A binder to this site on a DUF397 domain-containing protein from Nocardia had to cover nonpolar surface while accommodating nearby negative charge. The target's helices presented Val57, Val61, Ile105, Ala106 and Trp109 alongside the acidic Asp60 and Asp102, with Phe10 and Pro65 in neighbouring loops. Nothing was measured in a laboratory: every structure and every effect was computed.

Target sequence: MRSKWFKSSFSGSEHTCVEVRFAGDLVLVRDSKYLRDASNDPAAQPVIEVAAELWQVFLDVATGPDRTEVEGVPSIVMKSDGCVVVRAGDGTALTYTRSEWDAFIAGVWAAEFRLAA

Starting nanobody: QVKLQQSGGGLVQPGGSLRLSCAASESISRYSVLGWYRQAPGNQRELVATIILGKFLKYADSVKGRFTISRDNAKNTVYLQMNNLEPGDTAVYYCNLARKTSPYSVADYWGQGTQVTVSS

Predicted starting complex, target first:
């Protein structure tokens, strides 16, 4: 299992991306650009937690045309300004630009975020 | 169900070029993944090149700078331009198209395969 944060190979060298970490029973998601702003407190960095058994459901929702809410799976909202908001059931939210999100989705199609069997 | 017809393979000398084509029976814009794979005898099928979501390109390290994937949406055709061919490029090449068929299902469609042989 990957024990460190990683991102889509399609995100390039930019520091603005969806980051994912596999942590046993949990998959963690964060926004790498949070720490690029020196005024942000690293101890307060938002992290969305997804149960490992629901991770594939999240990936299916993220790549599908259907935005049906699924219990225990973060919601995905495409805003009119092009931003994408991912929101956990506890209210934790991550906001991505469309290009950050598209690079993540390309990585999903490339099987870069699959949990190992 | 889409039909994929491949063409353009054959025998070529090292340093030569070939262009593979994969003509689809329906619009290729319906597919999230357009790609080329290859399989040499005794090896697993490997990714050669892919276009994801119409704009994200990925190449195997062994073909970078020599191969170019492209498409023509009007002709429903995916191409692989192969330049500076080497004996290690000898394989059967398969085009692949993939899309979601339901919120939880992905279908992969494959062409019939095209032999490329690079004589040493």
């Amino acid at each position: 299992m990957r024990s460190k944060w990683f991102k889509s190979s399609f995100s390039g060298s930019e520091h603005t991306c969806v980051e994912v970490r596999f942590a046993g029973d949990l998959v963690l998601v964060r926004d790498s650009k949070y720490l690029r702003d020196a005024s942000n407190d690293p101890a307060a960095q938002p992290v969305i937690e997804v149960a490992a058994e629901l991770w594939q459901v999240f990936l299916d929702v993220a790549t599908g045309p259907d935005r049906t809410e699924v219990e225990g799976v973060p919601s995905i909202v495409m805003k009119s300004d092009g931003c994408v908001v991912v929101r956990a059931g506890d209210g934790t939210a991550l906001t991505y630009t469309r290009s950050e999100w598209d690079a993540f989705i390309a990585g999903v199609w490339a099987a870069e975020f699959r949990l190992a069997a | 169900q889409v039909k994929l017809q491949q063409s353009g393979g054959g025998l070529v000398q090292p340093g030569g070029s070939l262009r593979l084509s994969c003509a689809a029976s329906e619009s290729i814009s319906r597919y999230s993944v357009l790609g080329w794979y290859r399989q040499a005898p005794g090896n697993q099928r490997e990714l050669v090149a892919t276009i994801i979501l119409g704009k994200f390109l990925k190449y195997a390290d062994s073909v970078k700078g020599r191969f170019t994937i492209s498409r023509d949406n009007a002709k429903n055709t995916v191409y692989l331009q192969m330049n500076n061919l080497e004996p290690g490029d000898t394989a059967v090449y398969y085009c692949n198209l993939a899309r979601k068929t339901s919120p939880y299902s992905v279908a992969d469609y494959w062409g019939q395969g095209t032999q490329v042989t690079v004589s040493s």

Residues were numbered sequentially along each chain, not by an antibody scheme. Each step altered the template, the best design up to that point, and was compared with it.

Binding-wise, the first swap, S32L in CDR1, was predicted to be severely impaired. The binder's Ser32 had rested against the target's Trp109, but with leucine no reliable complex emerged. A larger, branched side chain may have been hard to fit there, though the contacts could not establish that.

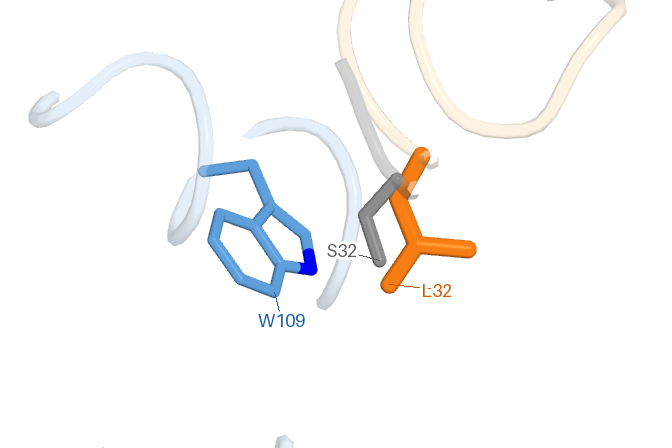
S32L beside the target's Trp109, with the old side chain gray, the new one orange and target residues blue. Throughout, dashed lines are the polar contacts of just the one model drawn; the text counts only contacts that most of the models share.

With R99K in CDR3, the modelled complex seemed just as tightly bound. Arginine and lysine both carry a positive charge, and each only grazed the target's Trp109. The binder's Leu53 lost its contact with that ring at no evident cost, and the template stayed unchanged.

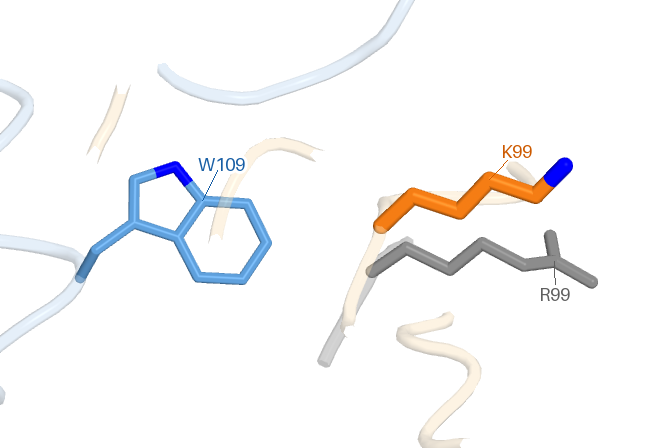
R99K near the target's Trp109.

In the K100M variant, predicted recognition of the target was far poorer. The binder's Lys100, in CDR3, had formed a salt bridge with the target's Asp60, hydrogen-bonded to the Asp60 backbone and to Thr63, and lain against Trp109. Methionine offers a similar length without the charged amine, so the lack of a credible pose suggested that the polar tip mattered.

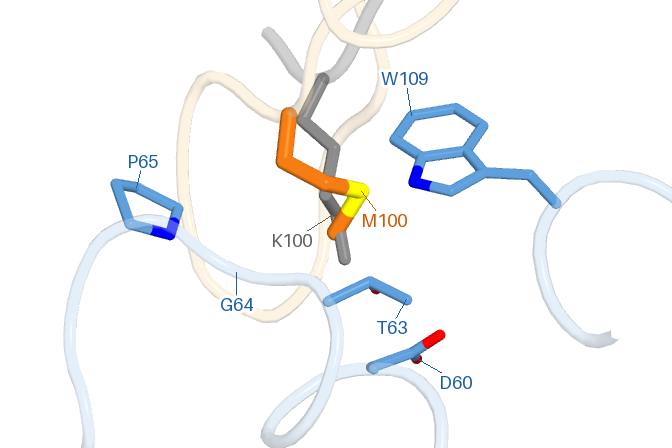
K100M with the target's Asp60, Thr63 and Trp109.

The R99P variant was expected to lose much of its affinity, and it could not be placed with confidence. Since the binder's Arg99 hardly met the target, lost contacts explained little. Lysine had been tolerated here, so proline's ring, which restricts the backbone and removes its amide hydrogen, probably distorted CDR3.

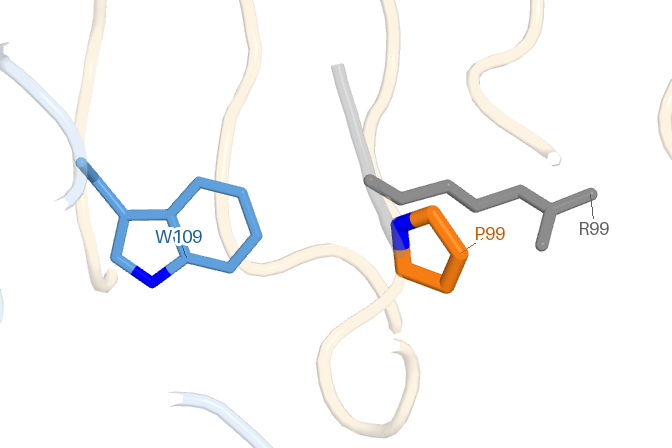
R99P near the target's Trp109.

With F56L in CDR2, the binder appeared in the prediction to bind far less tightly. Its Phe56 had spanned the target's Phe10, Asp102, Ala103 and Ala106. Leucine kept the hydrophobic character yet gave no dependable pose, suggesting that this patch needed a broad, flat ring.

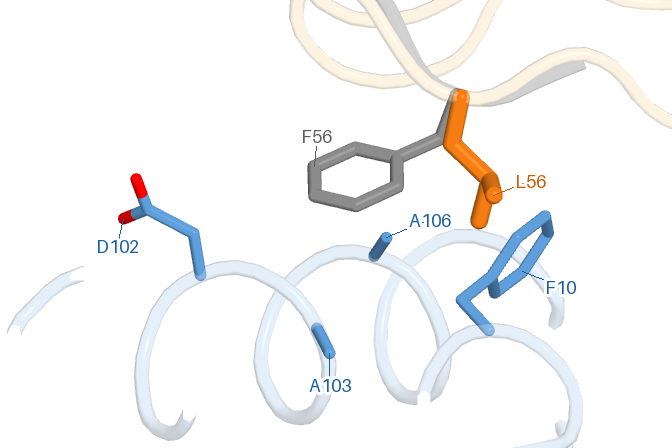
F56L laid onto the template's pose, with the target's Phe10, Asp102, Ala103 and Ala106.

Predicted binding was badly impaired by V106F in CDR3. Phenylalanine met the target's Trp109, as valine had, and the binder's Lys55 added packing against the target's Asp102. However, the binder's Ile52 and Leu53 lost touch with the target's Ala110 and Trp109, respectively. The extra bulk may have nudged CDR2 out of position.

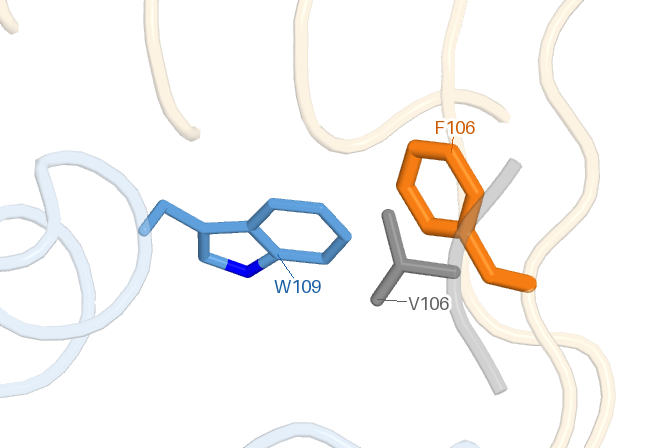
V106F against the target's Trp109.

With S32N/I52L, the computed complex seemed much more loosely bound, with no trustworthy arrangement. The binder's Ser32 had touched the target's Trp109, while its Ile52, in CDR2, had nestled among the target's Phe10, Ala106, Trp109 and Ala110. Leucine branches differently from isoleucine and might have fitted poorly, but neither swap could be blamed individually.

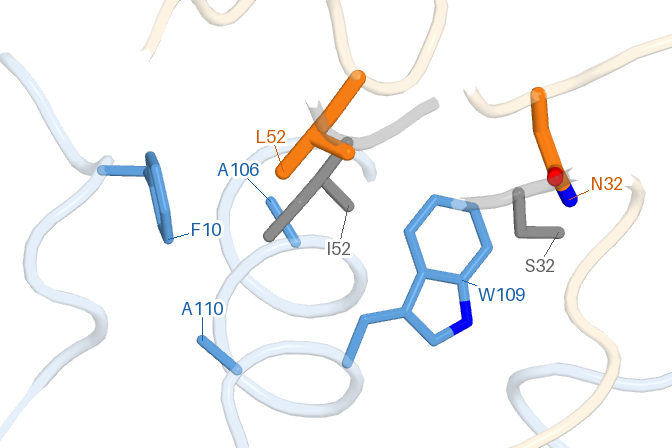
S32N/I52L with the target's Phe10, Ala106, Trp109 and Ala110.

For I52P, modelled recognition fell far below the template's, again without a convincing pose. Proline probably could not fill the space the binder's Ile52 had occupied between the target's Phe10 and Trp109, and it may also have bent CDR2.

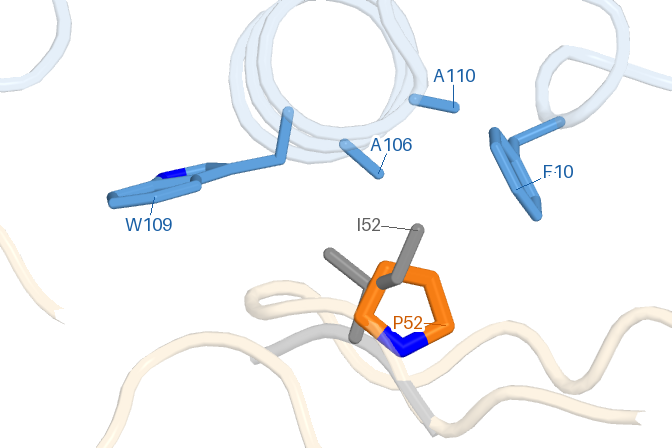
I52P laid onto the template's pose, with the target's Phe10, Ala106, Trp109 and Ala110.

The Y104F variant was predicted to gain affinity. The binder's Tyr104, in CDR3, had leaned on the target's Asp60, and phenylalanine kept that contact while also reaching Val57. Removing the hydroxyl plausibly let the ring settle against nonpolar surface. Although the binder's Leu53 slipped off the target's Trp109, this variant became the template.

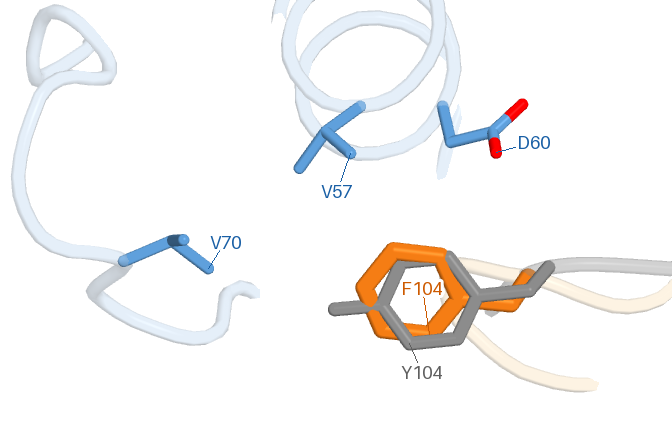
Y104F with the target's Val57, Asp60 and Val70.

With I52F/K100F, the binder was expected to bind far less tightly and had no reliable pose. One aromatic ring replaced the binder's Ile52 beside the target's Phe10, Ala106 and Trp109. The other removed the amine that had hydrogen-bonded to the target's Thr63 and Asp60 backbone. Crowding, lost bonds or both could have been responsible.

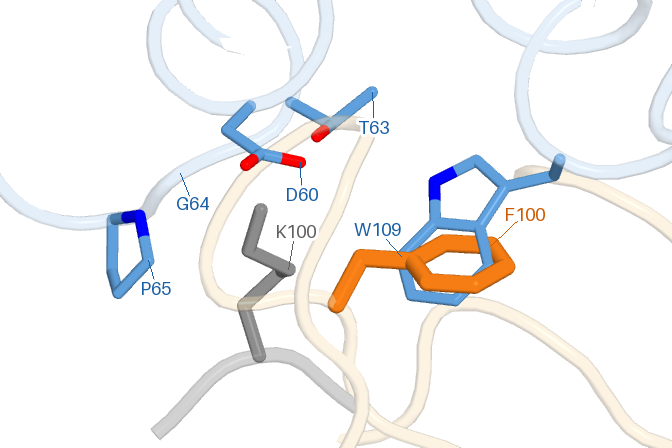
K100F from the double swap, laid onto the template's pose, with the target's Asp60, Thr63 and Trp109.

Computed binding was essentially unchanged by P103R in CDR3. The binder's Pro103 had only skimmed the target from Asp60 to Thr68. Arginine made a salt bridge with the target's Asp66 and hydrogen bonds to the backbone of Asp66 and Thr68. The cost of shedding water and ordering a flexible side chain may have offset these gains, and the swap was not kept.

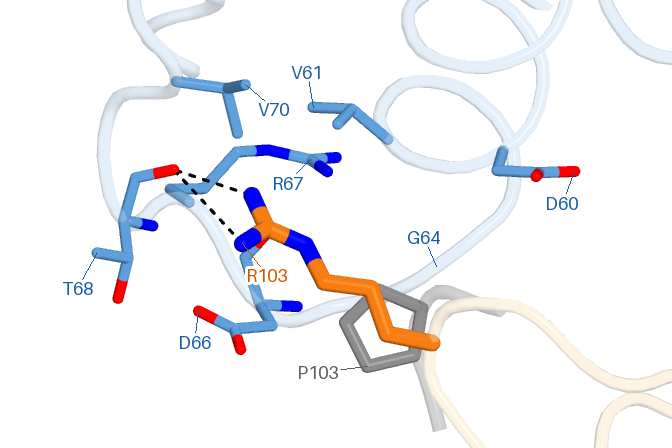
P103R with the target's Asp60, Asp66 and Thr68.

With L53I/S102P, the predicted complex seemed far looser. In CDR2, isoleucine kept leucine's contact with the target's Ile105 but traded Ala106 for Asp102. In CDR3, proline pressed on the target's Pro65, which serine had only brushed. Meanwhile the binder's Lys100 lost its hydrogen bond to the target's Asp60 backbone, and the binder's Val106 left Trp109. CDR3 may have shifted, though the swaps' effects could not be separated.

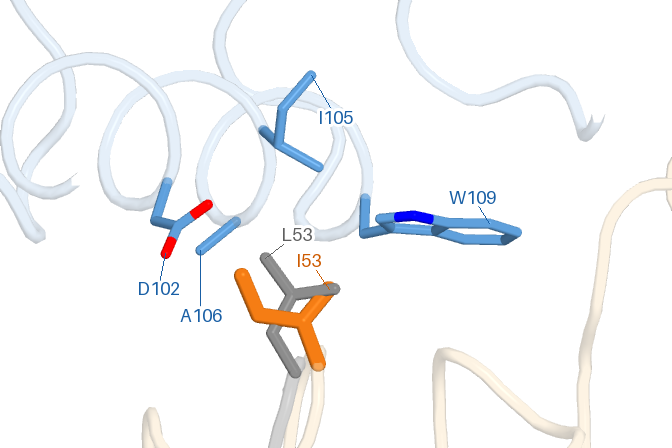
L53I from the double swap, with the target's Asp102, Ile105, Ala106 and Trp109.

In the S32E/P103V variant, predicted recognition improved, and both swaps entered the template. Glutamate lay against the target's Trp109, as serine had. Valine turned proline's glancing contacts into real packing on the target's Asp60, Val61, Pro65 and Thr68. That closer fit offered a plausible explanation, but neither swap was tested alone.

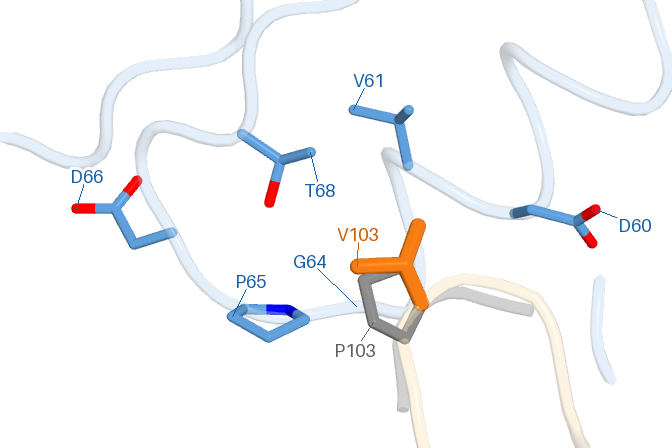
P103V from the double swap, with the target's Asp60, Val61, Pro65 and Thr68.

The I52N variant was expected to lose affinity heavily. Asparagine formed a hydrogen bond to the backbone of the target's Ala106 but gave up isoleucine's packing on Phe10, Ala106, Trp109 and Ala110. A polar bond was apparently poor compensation for leaving this hydrophobic patch unfilled.

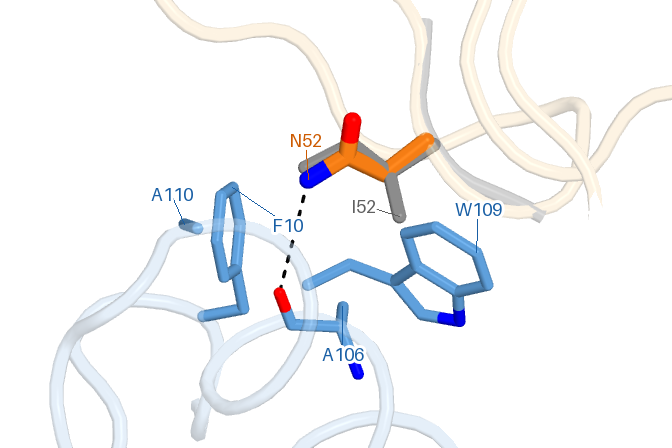
I52N with the target's Phe10, Ala106, Trp109 and Ala110.

With K100R, the modelled binder appeared to bind less tightly. Arginine retained the contacts with the target's Thr63 and Trp109 and added a bond to the Thr63 backbone. It also formed a salt bridge with Asp60, which lysine no longer made in this template. However, the hydrogen bond to the Asp60 backbone vanished, and the binder's Val103 lost the target's Val61. Lysine's compact tip may have fitted better than the broad guanidinium group.

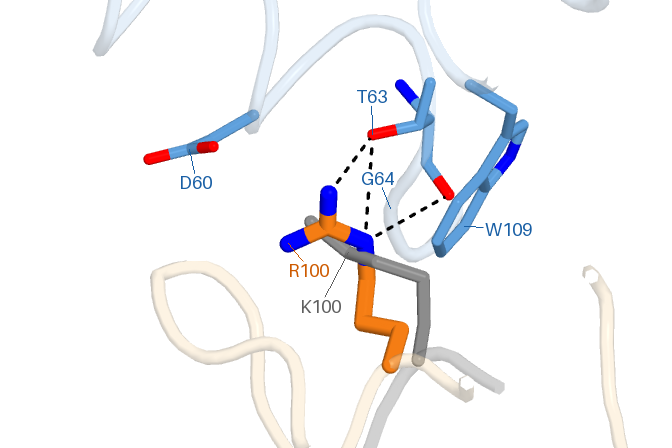
K100R with the target's Asp60, Thr63 and Trp109.

Binding-wise, F56L/K100P was predicted to be greatly impaired, and no credible complex formed. The binder lost both its ring against the target's Phe10 and its amine bonded to Asp60 and Thr63. F56L had already been damaging alone in the starting design, so proline's share was unclear.

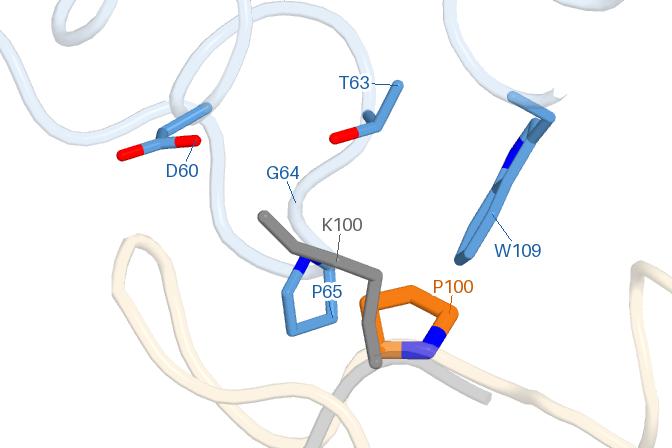
K100P from the double swap, with the target's Asp60, Thr63 and Trp109.

The best design carried S32E/P103V/Y104F. It had a confidently modelled interface and was predicted to bind far better than the starting nanobody.

Final nanobody: QVKLQQSGGGLVQPGGSLRLSCAASESISRYEVLGWYRQAPGNQRELVATIILGKFLKYADSVKGRFTISRDNAKNTVYLQMNNLEPGDTAVYYCNLARKTSVFSVADYWGQGTQVTVSS

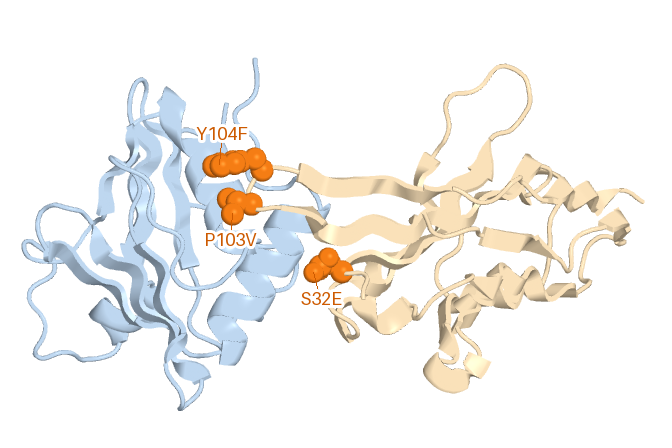
The final complex, with the target pale blue, the binder pale orange and side chains that differ from the start as orange spheres.

Overall, the predictions favored snug nonpolar packing around the target's Phe10, Ala106 and Trp109, supplied by isoleucine at binder position 52, phenylalanine at 56 and a small valine at 106. They preferred lysine at 100, even over arginine, for bonding to the target's Asp60 and Thr63. Beside the target's Val57 and Val61, they favored phenylalanine at binder position 104 and valine at 103, the latter judged only together with glutamate at 32. The binder's Leu53 and Lys55 completed the interface against the target's Ile105 and Asp102, although Lys55 was never varied. The predictions argued against leucine at binder positions 32 or 56, proline at 52 or 99, extra bulk at 106, removing the charge at 100, and trading hydrophobic packing at 52 for a hydrogen bond.